Designing a minibinder against a Microbispora sensor histidine kinase

The target is a sensor histidine kinase from Microbispora, possibly a single domain of it.

Target sequence: MGFTVDAAGNALKADPERARGLLTQIRTQVAEAGAGVRRLVRGLRPPELAQLGLAGAVEHTAATLGAGGVEIEVTAGDVSGLPAAVEVTAYLVAREALTNAVRHGGPRRCAVRLGRTTDGFELSVRDDGSGLAPEAVPGVGLTSMRERVEELDGKLTIDAAPGGGTVVAAWIPL

Starting binder: SILRILRRAGYLENKAKRAIDRLDDFFEIFDDDDDDDDKLEKSYEKLENFVKEFFRDLIIFLKNL

Modelled complex:
Amino acid sequence: MGFTVDAAGNALKADPERARGLLTQIRTQVAEAGAGVRRLVRGLRPPELAQLGLAGAVEHTAATLGAGGVEIEVTAGDVSGLPAAVEVTAYLVAREALTNAVRHGGPRRCAVRLGRTTDGFELSVRDDGSGLAPEAVPGVGLTSMRERVEELDGKLTIDAAPGGGTVVAAWIPL
Amino acid sequence: SILRILRRAGYLENKAKRAIDRLDDFFEIFDDDDDDDDKLEKSYEKLENFVKEFFRDLIIFLKNL
Repeated sequence: MGFTVDAAGNALKADPERARGLLTQIRTQVAEAGAGVRRLVRGLRPPELAQLGLAGAVEHTAATLGAGGVEIEVTAGDVSGLPAAVEVTAYLVAREALTNAVRHGGPRRCAVRLGRTTDGFELSVRDDGSGLAPEAVPGVGLTSMRERVEELDGKLTIDAAPGGGTVVAAWIPL
Repeated sequence: SILRILRRAGYLENKAKRAIDRLDDFFEIFDDDDDDDDKLEKSYEKLENFVKEFFRDLIIFLKNL
């Protein structure tokens, strides 16, 4: 590729038709490389996310976990055009947070909110259960969620909600 | 990790799109009947550096899969 770029530069004045051909070739190769990277990314995504998209995958998880009687509301804002890493992280964090909420604390209701904000992406999972079991275990799930969000330069918090329950909130810069 | 690969891939996808945009911007300058060789050379130097950097980053990415 370096030779093609050098050849195009050398031809700019002396042979403009040749320079145009070389630059068009470079444009095609850049487009093909980008498409190849995109195809690789699609193969690495969890199947549920790939099939349903982010909002659909979170709604599907909520429906599955709520079959036992917990009312789960999902509010999805704008989730279009998210980087694949953000999309995968949001899905995995939402799934883990919902699983924890339903299986601990005995909630009647959970609420999931996700979407773009002015300067990033936000996700929250709130339940009305008995609140944090703060340490019961620094389980693989908690560590994994925090590590995933922090790897994208984001922040994850887990707090007790006033009046009961837990809030897991993540913010990721875009 | 998978997440690190996805992050690096997103960066490359963005750079590819930006390289296409810079190539298209350069084609407008190149196709213009403007005789300003200085503008053409400066524009090409920026394009050249960006495109070479993209392919270097791509090669590093592929080597580290």

All structures and binding effects described here are computer predictions rather than measurements.

What happens when the binder changes from D to Y at position 24, where it forms a salt bridge with the target's R27? The modelled interface holds steady. Tyrosine rests against R27, so the charge pair seems dispensable. The starting design remains the parent, which is replaced only when a round improves on it.

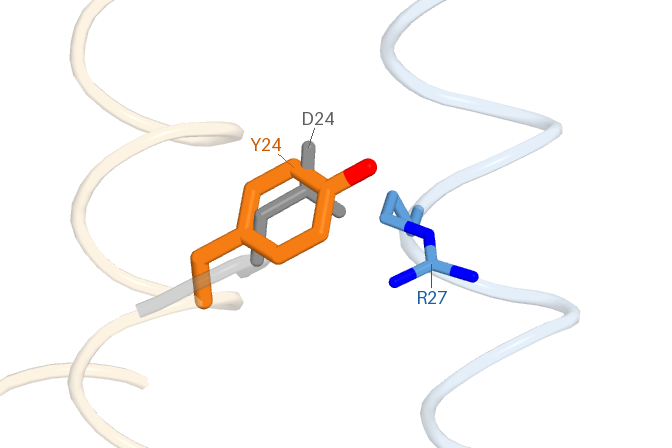
D to Y at position 24 beside R27, with the old side chain gray, the new one orange and target residues blue. These views use one predicted model apiece and draw its polar contacts as dashes; some don't hold up in repeat predictions, and the text doesn't count them.

How does the binder take F to M at position 27, K to G at 52 and F to Y at 55? On the target, these residues touch L23, V5 and D6 (a salt bridge), and M1, Q29 and V30, respectively. The modelled interface is essentially unchanged. Glycine loses both partners, but methionine keeps L23 and tyrosine keeps M1 and V30, which may suffice.

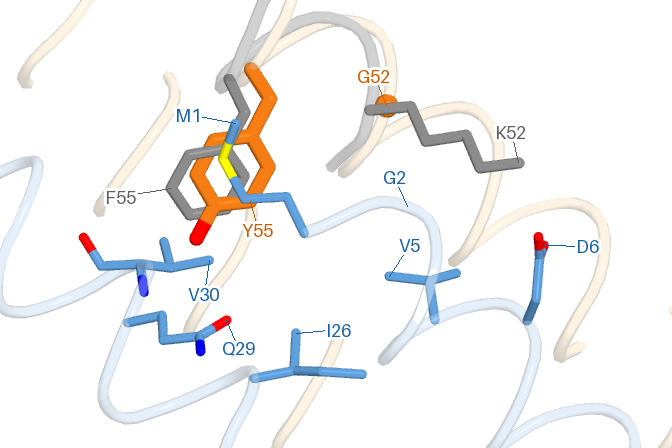
F to Y at 55 and K to G at 52, with target M1, V5, D6, Q29 and V30.

The binder's E48 touches the target's V5 and lies near the like-charged D6, so what does E to K at position 48 do? It makes little difference to the modelled interface. Lysine keeps V5 and removes the repulsion, but salt bridges lost elsewhere may offset that.

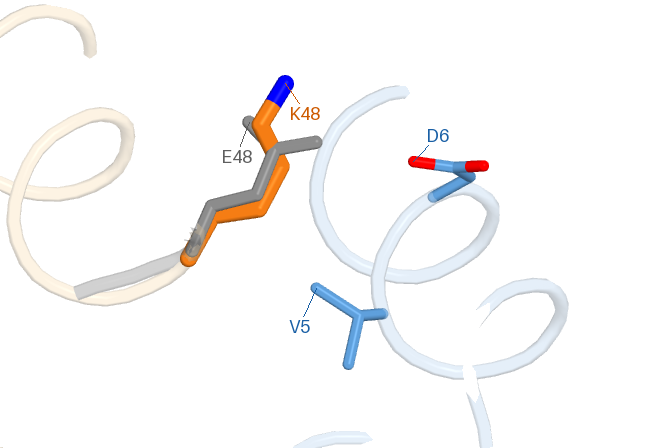
E to K at 48, with target V5 and D6.

What about R to K at position 7 with F to W at 55? The arginine touches the target's L152, hydrogen-bonds to the E151 backbone and pairs with D153, while the phenylalanine covers M1, Q29 and V30. The modelled interface stays level. Lysine retains only L152, and tryptophan trades V30 for A33, suggesting that position 55 accepts various aromatic rings.

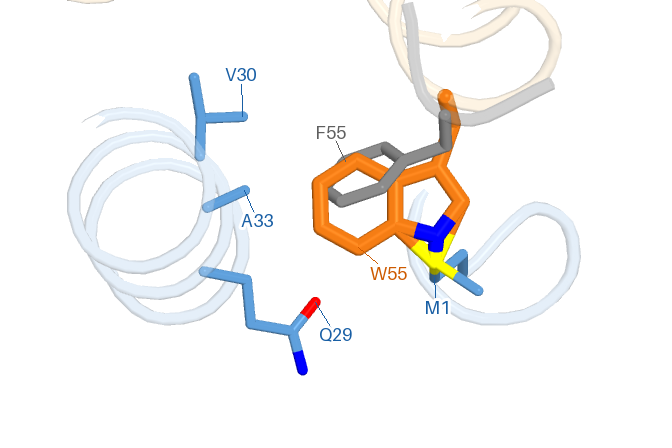
F to W at 55, with target M1, Q29, V30 and A33.

What follows from I to E at position 20, which lies against the target's R27, V30 and A31? No real change appears in the modelled interface. Glutamate loses V30 but forms a salt bridge with R27, perhaps an even exchange.

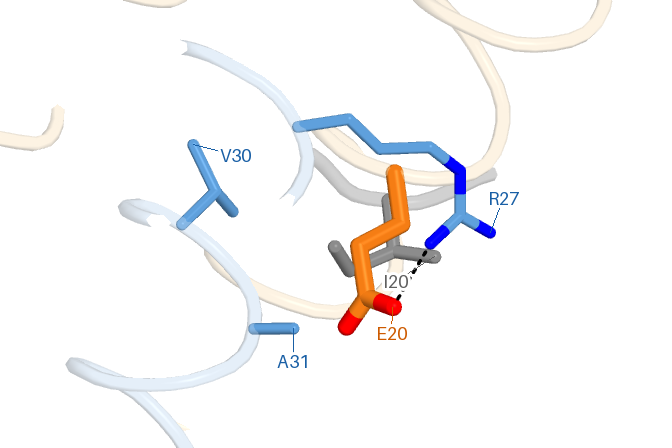
I to E at 20, with target R27, V30 and A31.

What do G to D at position 10 and F to Y at 30 bring? The glycine has no stable partner, and the phenylalanine touches the target's L12, P16 and R20. The modelled interface improves, and this design becomes the parent. Aspartate meets the target's P83 and A84 and hydrogen-bonds to the backbone of A84 and A85, plausibly capping the start of that helix. Tyrosine adds A19 and a hydrogen bond to the L12 backbone. Either mutation could be responsible.

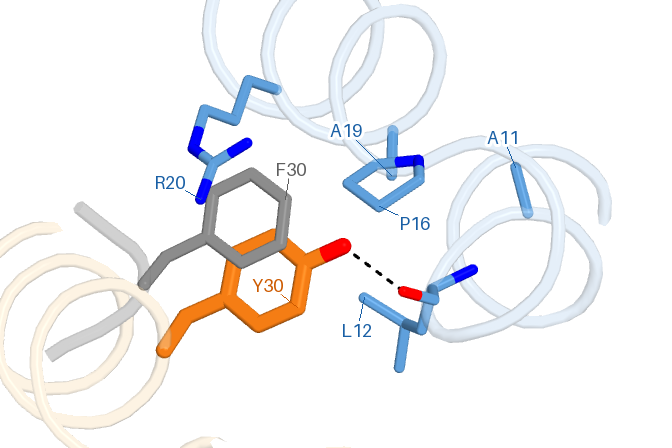
F to Y at 30, with target L12, P16, A19 and R20.

Does A to N at position 16 matter, where alanine just grazes the target's V30 and G34? The modelled interface scarcely moves. Asparagine touches G34 and hydrogen-bonds to the V30 backbone, but packing lost elsewhere may cancel the gain.

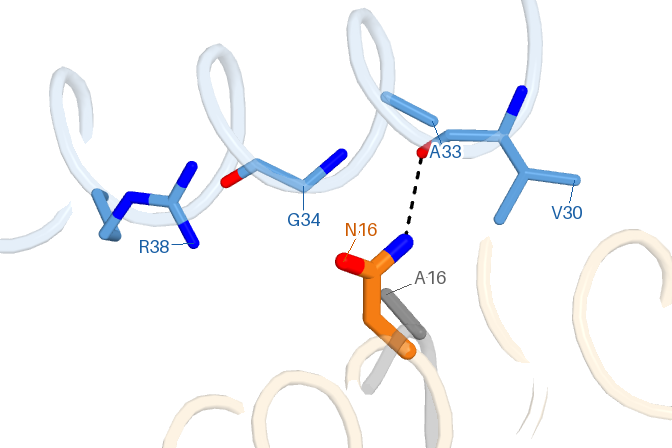
A to N at 16, with target V30 and G34.

What comes of L to Q at position 3 with D to A at 31? The leucine contacts the target's A85, R148 and E151, and the aspartate pairs with its R20. The modelled interface is much as before. Glutamine keeps only R148 and alanine has no lasting contact, so neither original residue looks essential.

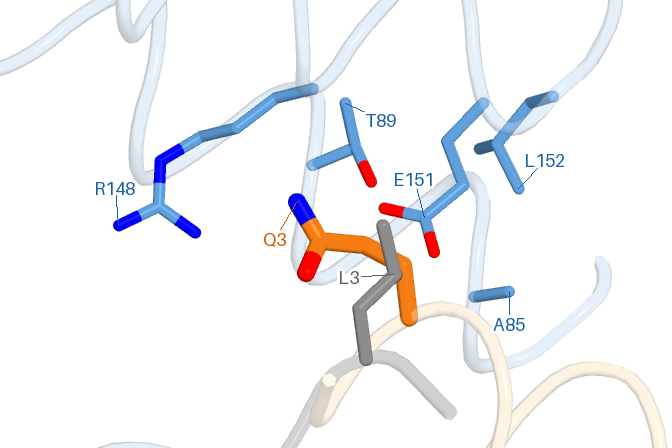
L to Q at 3, with target A85, R148 and E151.

How do L to D at position 12 and I to R at 20 fare, when the leucine touches the target's V37 and the isoleucine its R27, V30 and A31? The modelled interface deteriorates. Aspartate nearly loses V37, while arginine keeps the old contacts but approaches the target's R38. A charge beside a hydrophobic patch, repulsion between arginines, or both may be the cause.

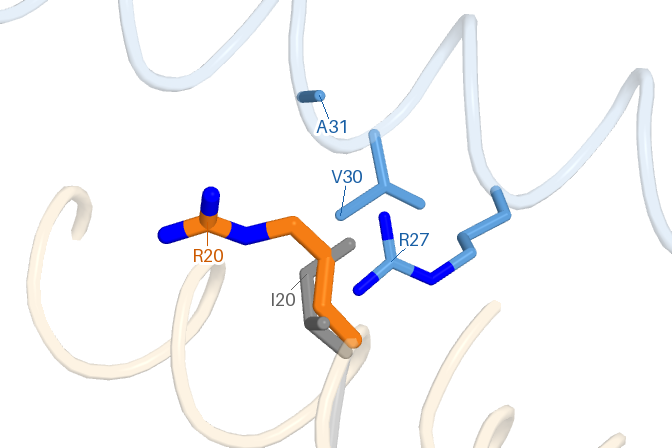
I to R at 20, with target R27, V30 and A31.

What about Y to D at position 30, E to Q at 41 and L to M at 65? The tyrosine spans the target's L12, P16, A19 and R20, the glutamate pairs with K13, and the leucine touches L40. The modelled interface holds its level. Methionine keeps L40, but the salt bridge and all the tyrosine's contacts vanish. This hints that the binder's D10 mattered more in the earlier gain.

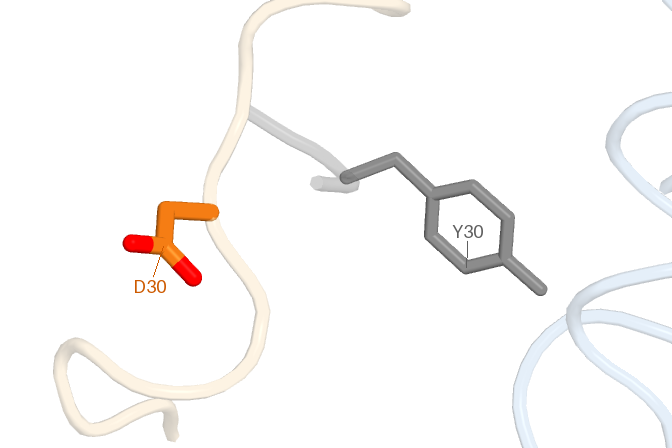
Y to D at 30, with the old binder laid onto the new pose and no target residue near enough to draw.

What results from A to L at position 9, A to G at 16 and F to I at 27? On the target, the first alanine skims V37 and V41, the second skims V30 and G34, and the phenylalanine touches R20 and L23. The modelled interface improves, making this the parent. Leucine reaches the target's V37, L40 and V41, while glycine only brushes V30 and isoleucine keeps L23. Better hydrophobic coverage at position 9 is the likeliest reason, though it is not tested alone.

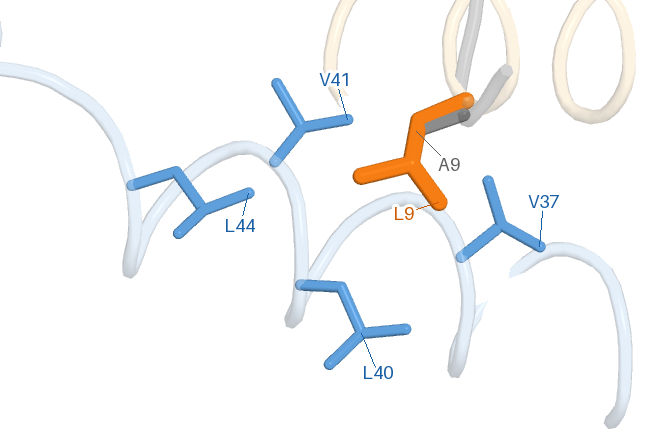
A to L at 9, with target V37, L40, V41 and L44.

How does the parent respond to L to V at position 6, F to L at 26 and Y to K at 30? The leucine sits among the target's L44, A85 and V88, the phenylalanine on its L12 and L23, and the tyrosine across L12, P16, A19 and R20. The modelled interface deteriorates sharply. No reliable binding arrangement emerges, so contacts cannot explain why. Since position 30 tolerated aspartate, suspicion falls on the smaller hydrophobic residues at 6 and 26.

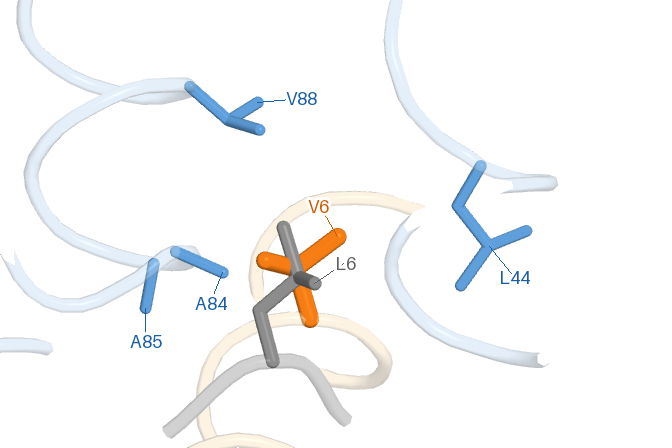
L to V at 6, with target L44, A84, A85 and V88.

Does F to H at position 61, which only brushes the target's L40, change anything? The modelled interface stays about the same. Histidine finds no steady partner, and there was probably little to lose.

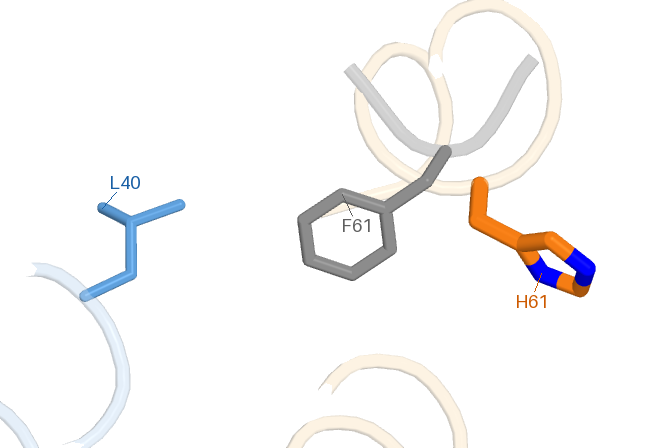
F to H at 61, with target L40.

What do L to A at position 6, L to M at 23 and V to Y at 51 do together? The old residues touch the target's L44, A85 and V88, its I26, R27 and V30, and its M1, respectively. A large deterioration of the modelled interface follows. Methionine trades V30 for the target's L23, tyrosine shifts to I26 and V30, and alanine reaches only A84 and A85. Shrinking position 6 is again a suspect, although the other mutations may contribute.

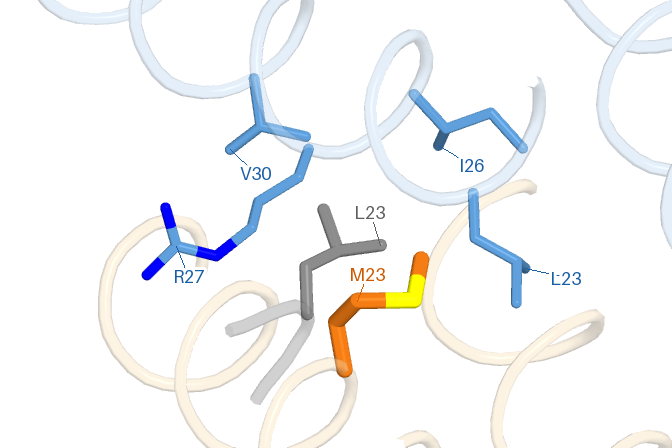
L to M at 23, with target L23, I26, R27 and V30.

What of I to A at position 20, replacing the side chain that covers the target's R27, V30 and A31? The modelled interface is hardly affected. Alanine keeps only R27, so bulk here appears optional.

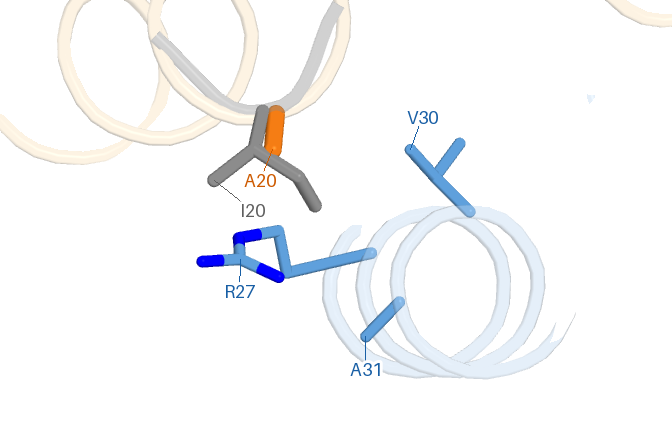
I to A at 20, with target R27, V30 and A31.

What does L to I at position 3 do, where leucine now touches the target's R148 and E151? The modelled interface improves, and the mutation joins the parent. Isoleucine keeps E151 and exchanges R148 for T89 and L152. Its branching near the backbone probably fits this recess better.

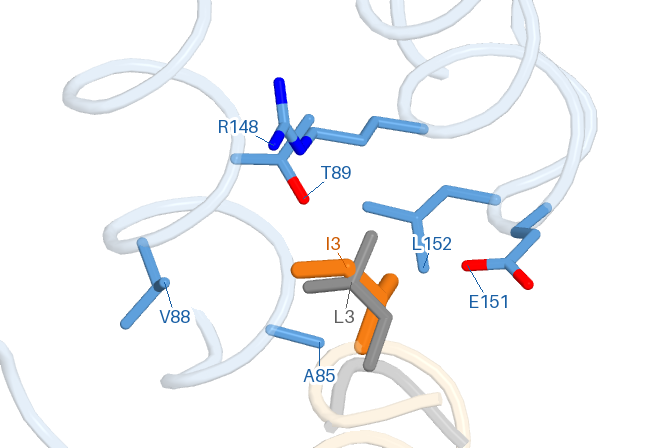
L to I at 3, with target T89, R148, E151 and L152.

How about I to H at position 3 with F to L at 55? The isoleucine contacts the target's T89, E151 and L152, and the phenylalanine its M1, Q29, V30 and A33. Here the modelled interface deteriorates greatly. Histidine hydrogen-bonds to T89 and touches R148 but loses E151 and L152, while leucine keeps only M1. Lost packing at either site could explain it.

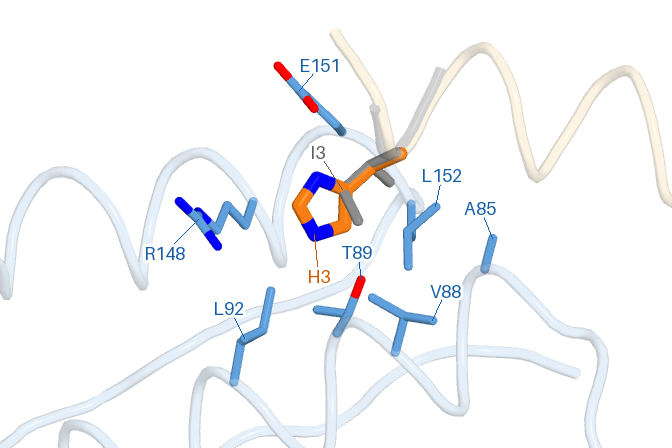
I to H at 3, with target T89, R148, E151 and L152.

What happens with Y to M at position 30 and L to Y at 58? The old tyrosine covers the target's L12, P16, A19 and R20, and the leucine grazes A33 and V37. The modelled interface neither gains nor loses appreciably. Methionine keeps L12 and R20, and the new tyrosine settles against A33 and V37, possibly balancing the losses.

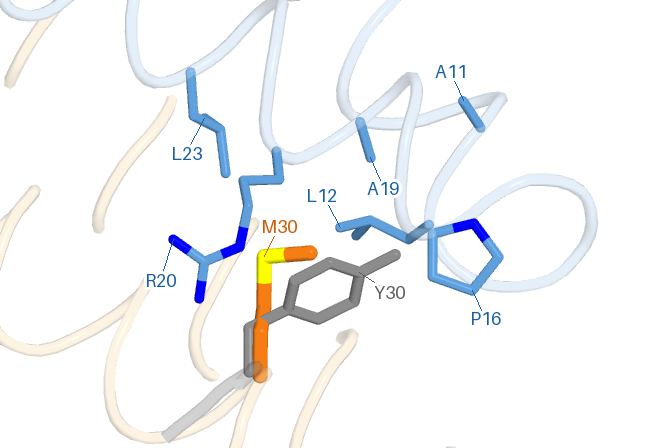
Y to M at 30, with target L12, P16, A19 and R20.

The best design carries I3, L9, D10, G16, I27 and Y30, and its modelled interface is confidently predicted and far better than the starting one.

Final binder: SIIRILRRLDYLENKGKRAIDRLDDFIEIYDDDDDDDDKLEKSYEKLENFVKEFFRDLIIFLKNL

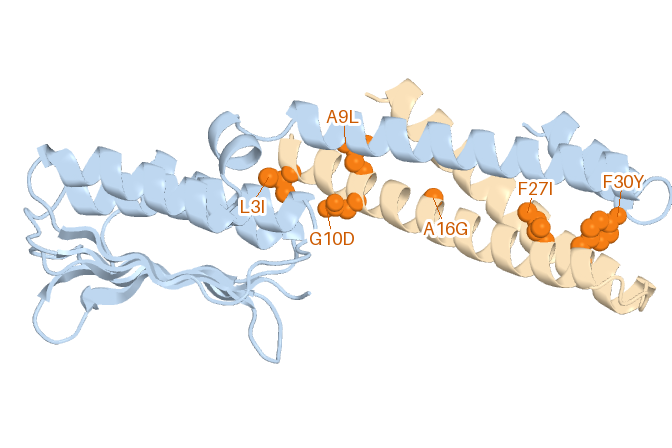
The final complex, with the target pale blue, the binder pale orange and side chains that differ from the start as orange spheres.

The predictions favor a binder that covers this target's hydrophobic helix surfaces with well-fitted side chains. They support isoleucine at position 3 against the target's T89 and L152 most directly. From combined mutations, they also favor leucine at 6 against L44, A85 and V88, leucine at 9 against V37, L40 and V41, and aspartate at 10 to accept backbone hydrogen bonds from A84 and A85. An aromatic ring at 55, near the target's M1 and Q29, and phenylalanine at 26, on its L12 and L23, look worth keeping.

Position 30 and the salt bridges tested appear more forgiving. The predictions argue against shrinking positions 6 or 26, histidine at 3, leucine at 55, aspartate at 12 and arginine at 20, though each of these appears only alongside other mutations.